# Designing a nanobody against a HigA family antidote protein

The target is a HigA family addiction module antidote protein from Chitinophagaceae.

Target sequence: MKTANDITPTHIFHPGVVLGEEIEYRKLTRRSVAKDMGISATVLSEIISGRRNITTATAIKIESALGINALFFLNMQVRYEYYKAKEQMKKTAA

Starting nanobody, numbered sequentially rather than by an antibody scheme: QVQLVESGGGLVQVGGSLRLSCVVSGSDFDYYPIGWYRQAPGKRREMVADIVGGALRIYAGSVKGRFTISRDNAKKTSYLQMNNVKPEDTGVYYCRLLNLDEYWGQGTQVTVSS

A model of the two together, with the target as the first chain:
């Protein structure tokens, strides 16, 4: 679409950032959301902090608990991983 | 069809203020990151400010404390309040919505004059 000189790399977010902000926005607790998702509060906290990736199963659990389209989170996860890997390859290229 | 329309650009004196608007149509708006980027001639487009979720705002270091990003979900609109502008703030300002795809507006020109 545009040349590399015209485009700054897309700003990327771990999808856990969006999930954490949405929970706080809805005035919910991490504990209650984790219970509704059927996962431990520790796992949810790891996702929100970016230490744990969102799997398909987890994305569906988020959709069931919060009504946010699972594909949104999966798309963000894939984009995050893609651009992080692309940046790492730039650092190792001569 | 998703459309992003920026407005509010123009000429502003150094130290002055300007407010940009981005109206989104044809897409869900809530929850999705929406942000402002800028491009000076001959330079890469860079992030200025971004909103993720309901409350998280991220700013480039060069604008922190001077610019404020906000969103109005009912109007599907994001705002960028630019205060104490500097010559280096000159450029075309684009809004961007990130949902399943990445969408950009056509941009609005901001020119800071002394």
């Amino acid at each position: 679409m545009k040349t590399a000189n015209d485009i700054t790399p897309t700003h990327i977010f771990h999808p856990g950032v969006v999930l954490g902000e949405e929970i706080e926005y809805r005035k919910l607790t991490r504990r209650s959301v984790a219970k509704d998702m059927g996962i431990s509060a520790t796992v949810l906290s790891e996702i929100i902090s970016g230490r744990r990736n969102i799997t398909t199963a987890t994305a569906i659990k988020i959709e069931s608990a919060l009504g946010i389209n699972a594909l949104f989170f999966l798309n963000m996860q894939v984009r995050y991983e893609y651009y992080k890997a692309k940046e790492q390859m730039k650092k190792t290229a001569a | 069809q998703v459309q992003l329309v920026e407005s509010g650009g123009g000429l502003v004196q150094v130290g002055g203020s300007l407010r940009l608007s981005c109206v989104v149509s044809g897409s869900d708006f809530d929850y999705y990151p929406i942000g402002w980027y800028r491009q000076a001639p001959g330079k890469r487009r860079e992030m200025v400010a971004d909103i993720v979720g309901g409350a998280l705002r991220i700013y480039a270091g060069s604008v922190k404390g001077r610019f404020t990003i906000s969103r109005d979900n009912a109007k599907k609109t994001s705002y960028l309040q630019m205060n104490n502008v500097k010559p280096e703030d000159t450029g075309v300002y684009y809004c961007r919505l990130l949902n399943l795809d990445e969408y950009w507006g056509q941009g609005t020109q901001v020119t800071v004059s002394s």

All structures and binding outcomes here are computed predictions, with no measured affinities behind them.

1. Y31V/R96K, in the binder's CDR1 and CDR3, leaves predicted affinity about level. V31 rests on target F72 and K96 on target T10, but the starting design has no reliable pose to compare with. Neither substitution is kept.

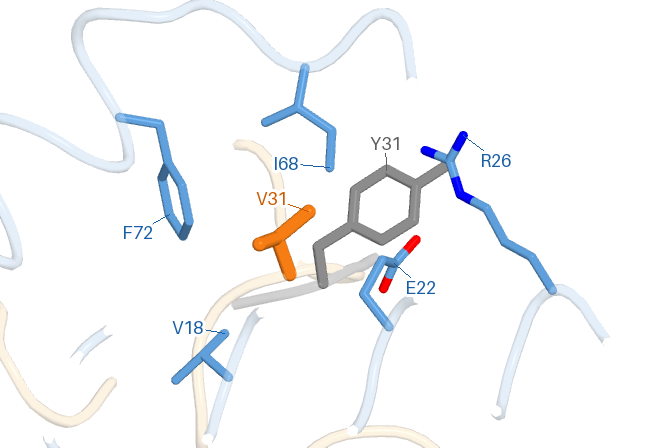
Y31V near target V18, E22, R26, I68 and F72, with the old side chain gray, the new one orange and target residues blue. Each close-up shows one of several predicted models, with close polar atoms joined by dashes; the description keeps to bonds found in a majority of the models.

2. With G54N/N99L, predicted affinity rises and a defined pose emerges. In CDR2, N54 hydrogen-bonds to target E22 and lies against target Y25, while L99 in CDR3 makes no lasting contact. An amide can donate a hydrogen bond to a carboxylate, making N54 the likelier contributor, though it is not tested alone. Both are carried forward.

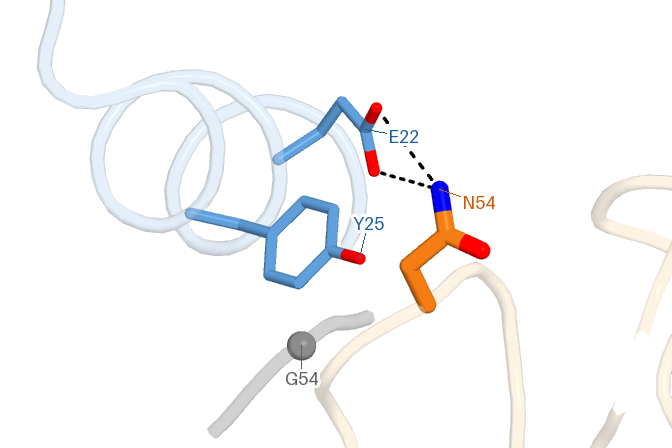
G54N with target E22 and Y25.

3. D50Q/N54E, both in CDR2, makes predicted affinity fall sharply. Binder D50 had no steady contact, whereas N54 engaged target E22 and Y25; now no placement is reliable. Glutamate would swap a hydrogen-bond donor for a negative charge facing E22, a plausible cause, though D50Q may contribute. Both are discarded.

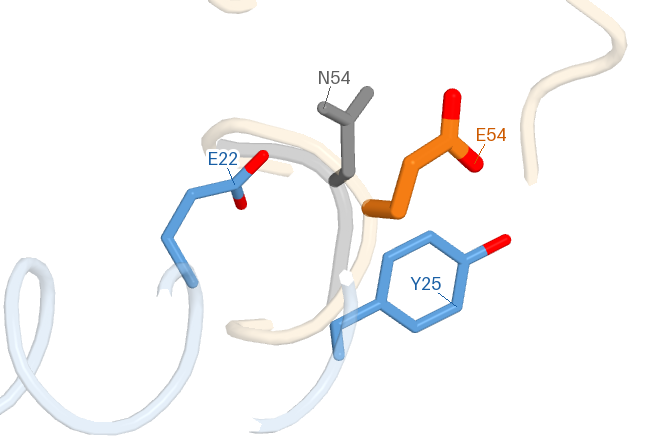
N54E with target E22 and Y25.

4. Predicted affinity falls steeply with the CDR1 pair D28L/Y31D, and the pose becomes uncertain. Binder D28 only grazed target N69, but Y31 lay against target E22, I68 and F72 and hydrogen-bonded to R26. Aspartate probably cannot replace a ring serving both greasy and polar neighbours. The pair is dropped.

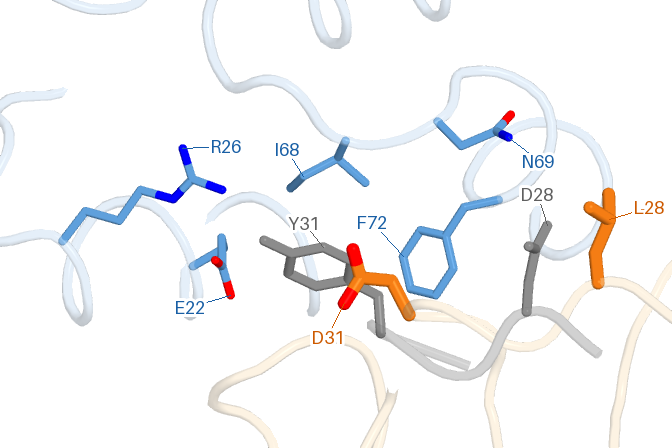
Y31D and D28L with target E22, R26, I68, N69 and F72.

5. G53F in CDR2 lowers predicted affinity and is set aside. The glycine just brushed target V18, and with phenylalanine no convincing pose remains. There may be no room for a ring, or the loop may need glycine's backbone flexibility.

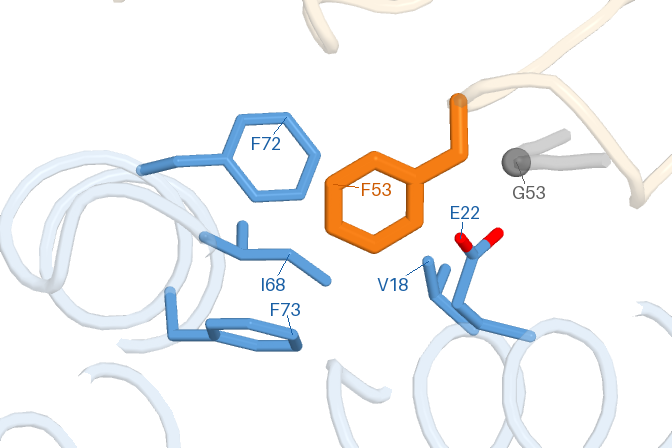
G53F with target V18, E22, I68, F72 and F73.

6. For D28Y/Y32K in CDR1, predicted affinity falls, again without a dependable pose. Binder D28 hardly reached target N69, while Y32 sat against target F72. Replacing that aromatic contact with a charged side chain is the more obvious suspect, but the effects are not separated. Neither is retained.

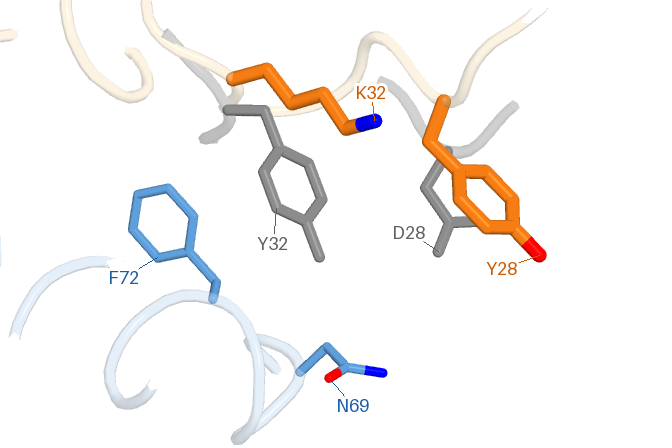
Y32K and D28Y with target N69 and F72.

7. P33E/A55Y, spanning CDR1 and CDR2, brings a fall in predicted affinity and leaves the placement unresolved. Binder P33 skimmed target F72, and A55 lay against target Y25. A charge near F72 or extra bulk beside Y25 could each be responsible. The round 2 design stays the best so far.

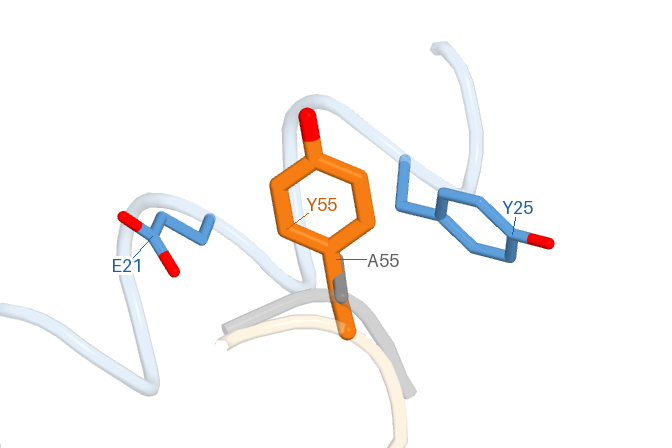
A55Y with target E21 and Y25.

8. Predicted affinity rises with L98I/L100F in CDR3. Binder position 98 stays against target R79. Where L100 touched target N75, F100 lies on V78 and R79, and its backbone hydrogen-bonds to R79. A broad ring plausibly suits valine and the flat face of arginine along this helix.

   The pose also shifts: binder Y32 gains target M76, P33 gains F13 and Y37 gains T10, while binder M47 leaves T10 and V52 leaves V18 and M76. Both substitutions join the best design so far and share the credit.

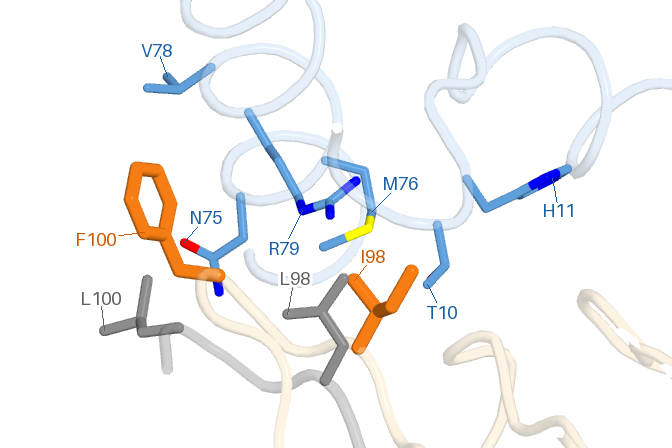
L100F and L98I with target T10, H11, N75, M76, V78 and R79.

9. D28K/E102L sends predicted affinity down sharply. Binder position 28 has no steady contact either way. E102, in CDR3, touched target P9 and T10, hydrogen-bonded to T10 and its backbone, and formed a salt bridge with R79. Leucine keeps none of this, which likely explains much of the fall. The binder moves, its Y32 leaving target M76, and the pair is rejected.

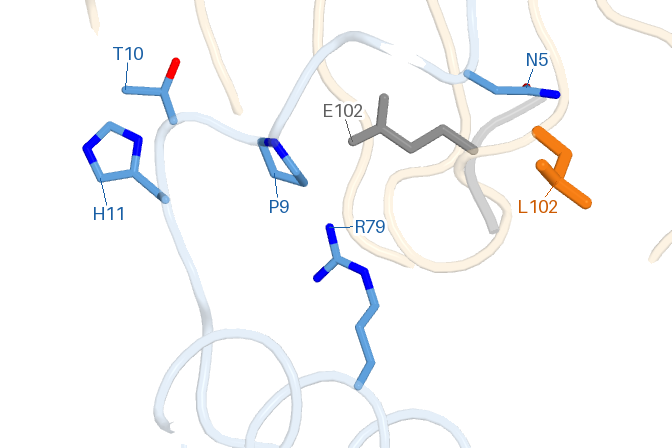
E102L with target N5, P9, T10, H11 and R79.

10. A55I/I58L in CDR2 produces a large fall in predicted affinity and is not kept. Binder I55 adds target E21 and E24 to alanine's contact with Y25. L58 presses on target H11 and F13, where isoleucine only brushed H11. Yet the pose shifts, separating binder Y32 from target M76 and binder W104 from target T10, so the local gains may come at the expense of the overall fit.

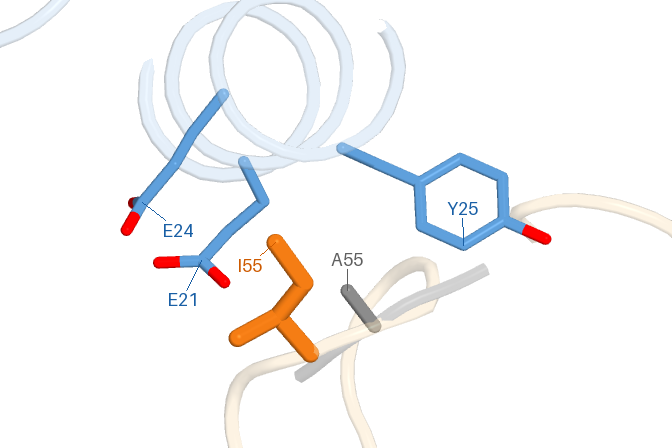
A55I with target E21, E24 and Y25.

11. With I58V alone, predicted affinity falls. The smaller binder residue settles onto target H11 and F13 as the pose moves, while binder Y32 loses target M76, P33 loses F13 and Y37 loses its hydrogen bond to T10. Isoleucine stays; it may support the binding orientation despite hardly touching the target.

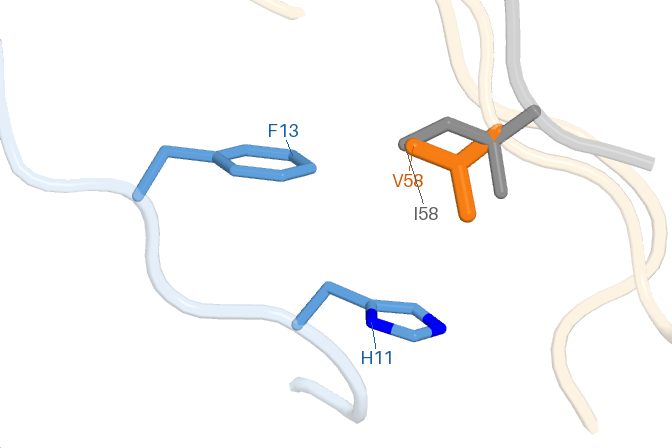
I58V with target H11 and F13.

12. Y32F/I98S lowers predicted affinity greatly. Binder F32 keeps target F72 but not M76, and S98 gives up isoleucine's contact with target R79. In the altered pose, binder F100 also loses its packing on V78 and R79. Serine may be too small to support CDR3, though the missing tyrosine hydroxyl could matter too. Neither substitution survives.

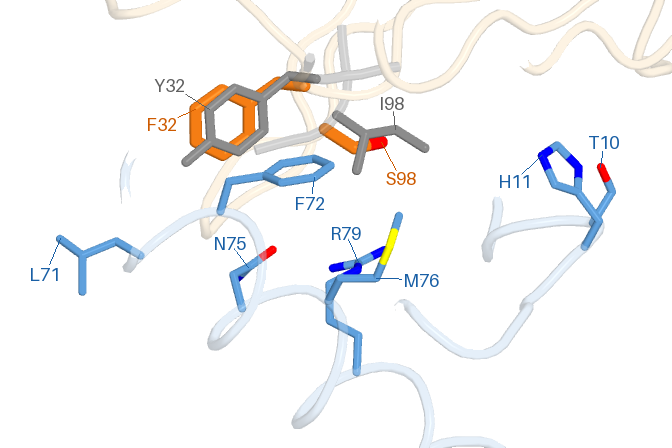
Y32F and I98S with target T10, H11, L71, F72, N75, M76 and R79.

13. V52L in CDR2 raises predicted affinity and enters the best design so far. Both valine and leucine sit against target F13, and the longer side chain may fit that ring better. The contacts alone do not explain the gain, since binder Y37 and W104 actually let go of target T10.

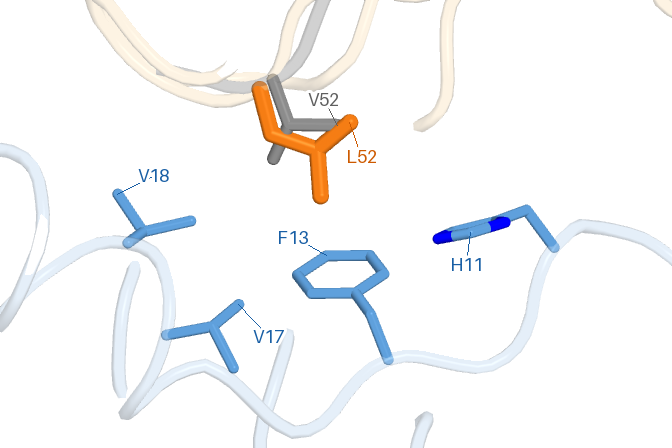
V52L with target H11, F13, V17 and V18.

14. A steep fall in predicted affinity follows F29Y/I58V. Binder position 29, in CDR1, has no lasting contact before or after. V58 again moves onto target H11 and F13, while binder Y32 leaves target M76, P33 leaves F13 and L56 leaves V17. The resemblance to round 11 points toward I58V, without clearing F29Y. Both are dropped.

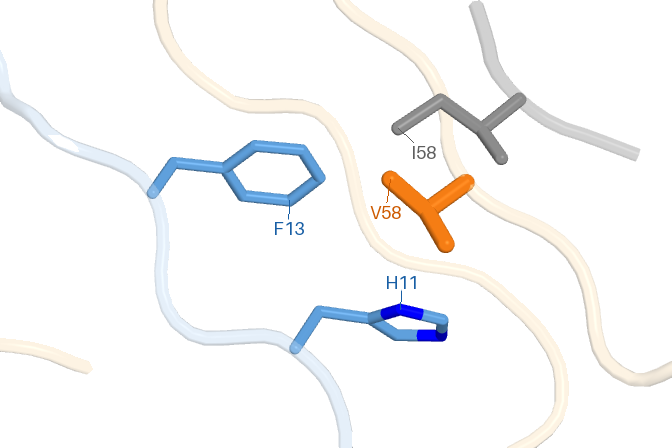
I58V with target H11 and F13.

15. Under L56F/F100L, predicted affinity falls a long way. In CDR2, F56 adds target F13 to leucine's contacts with V17 and E21. Binder L100 keeps the backbone hydrogen bond to target R79 but trades packing on V78 and R79 for N75. The Y32 and P33 contacts with target M76 and F13 also go. Undoing part of round 8 may be costly, as may crowding F13, and neither substitution is kept.

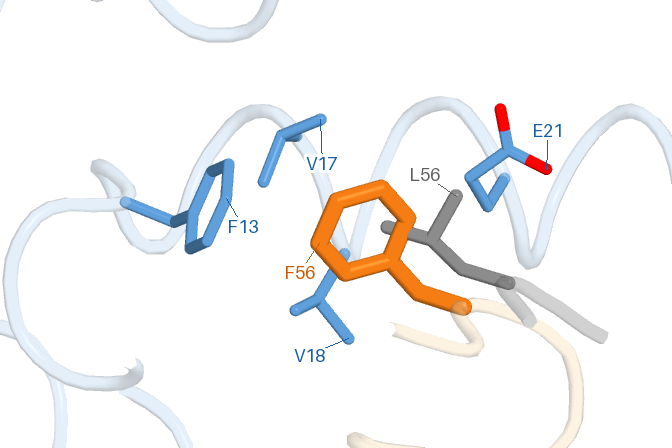
L56F with target F13, V17, V18 and E21.

16. P33T/I58V cuts predicted affinity heavily and is discarded. Binder T33 merely grazes target F72, whereas proline lay on F13, and V58 once more meets target H11 and F13. The shift pulls binder Y32 off target F72 and M76 and brings binder R96 near the like-charged target R79. Losing proline's rigidity may compound the effect of valine.

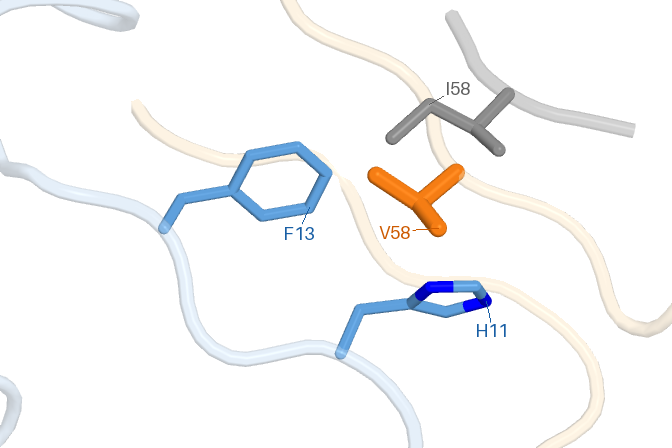
I58V with target H11 and F13.

17. Predicted affinity falls sharply with I98L alone. Leucine still touches target R79, but the pose changes, and binder Y32, P33 and L56 lose target M76, F13 and V17 respectively. The two side chains are isomers, so shape seems decisive: isoleucine's branch next to the backbone may hold CDR3 in place. I98 is retained.

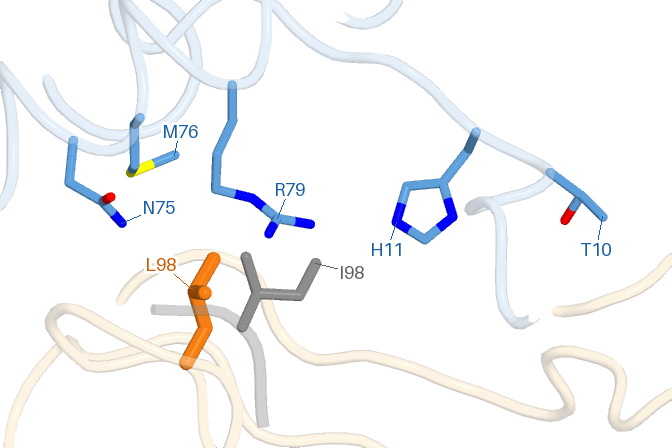
I98L with target T10, H11, N75, M76 and R79.

18. I58V, now in a design carrying L52, causes a large fall in predicted affinity. Binder V58 lies on target F13 instead of skimming H11, and the same contacts with target M76, F13 and V17 disappear as in round 17. This supports the idea that I58 helps maintain the pose, and it stays.

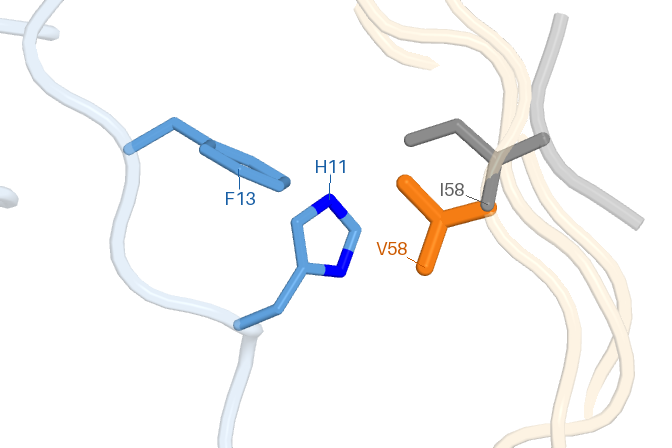
I58V with target H11 and F13.

The best design overall comes from round 13 and carries V52L/G54N/L98I/N99L/L100F. Its predicted affinity is far above that of the start, and its modelled interface is moderately confident.

Final sequence: QVQLVESGGGLVQVGGSLRLSCVVSGSDFDYYPIGWYRQAPGKRREMVADILGNALRIYAGSVKGRFTISRDNAKKTSYLQMNNVKPEDTGVYYCRLILFDEYWGQGTQVTVSS

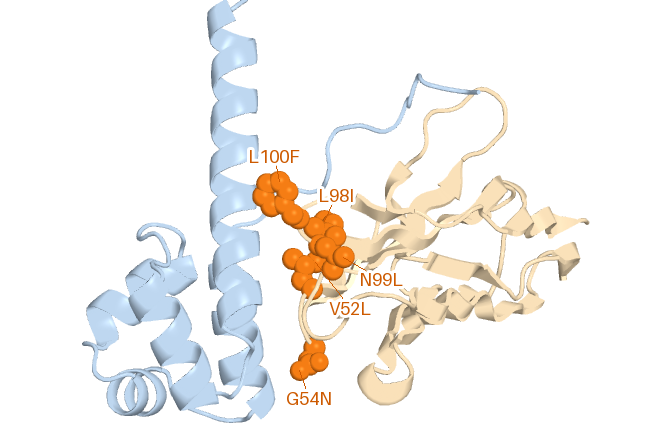
The final complex, with the target pale blue, the binder pale orange and side chains that differ from the start as orange spheres.

The predictions favor a binder that spans two helical surfaces and the loop around target F13. On one surface, binder N54 offers a neutral hydrogen-bonding group to target E22, small A55 meets Y25, and L56 covers V17 and E21. Binder Y31 links the two surfaces, touching target E22, I68 and F72 and hydrogen-bonding to R26. On the other, binder Y32 lays a ring on target F72 and M76, branched I98 meets R79, and aromatic F100 covers V78 and R79. Binder P33 and L52 supply nonpolar contacts to target F13, while framework R45 and W104 rest on target I7.

The predictions also favor keeping G53, I58 and the acidic E102 in the binder, although none is among the final design's main contacts. They argue against charges at binder positions 31 to 33 and 54, and against extra bulk at 55 and 56, though those were only tried in pairs. Above all, they disfavor gaining local contacts while disturbing the pose: every fall in predicted affinity after round 8 comes with binder position 32 losing target M76.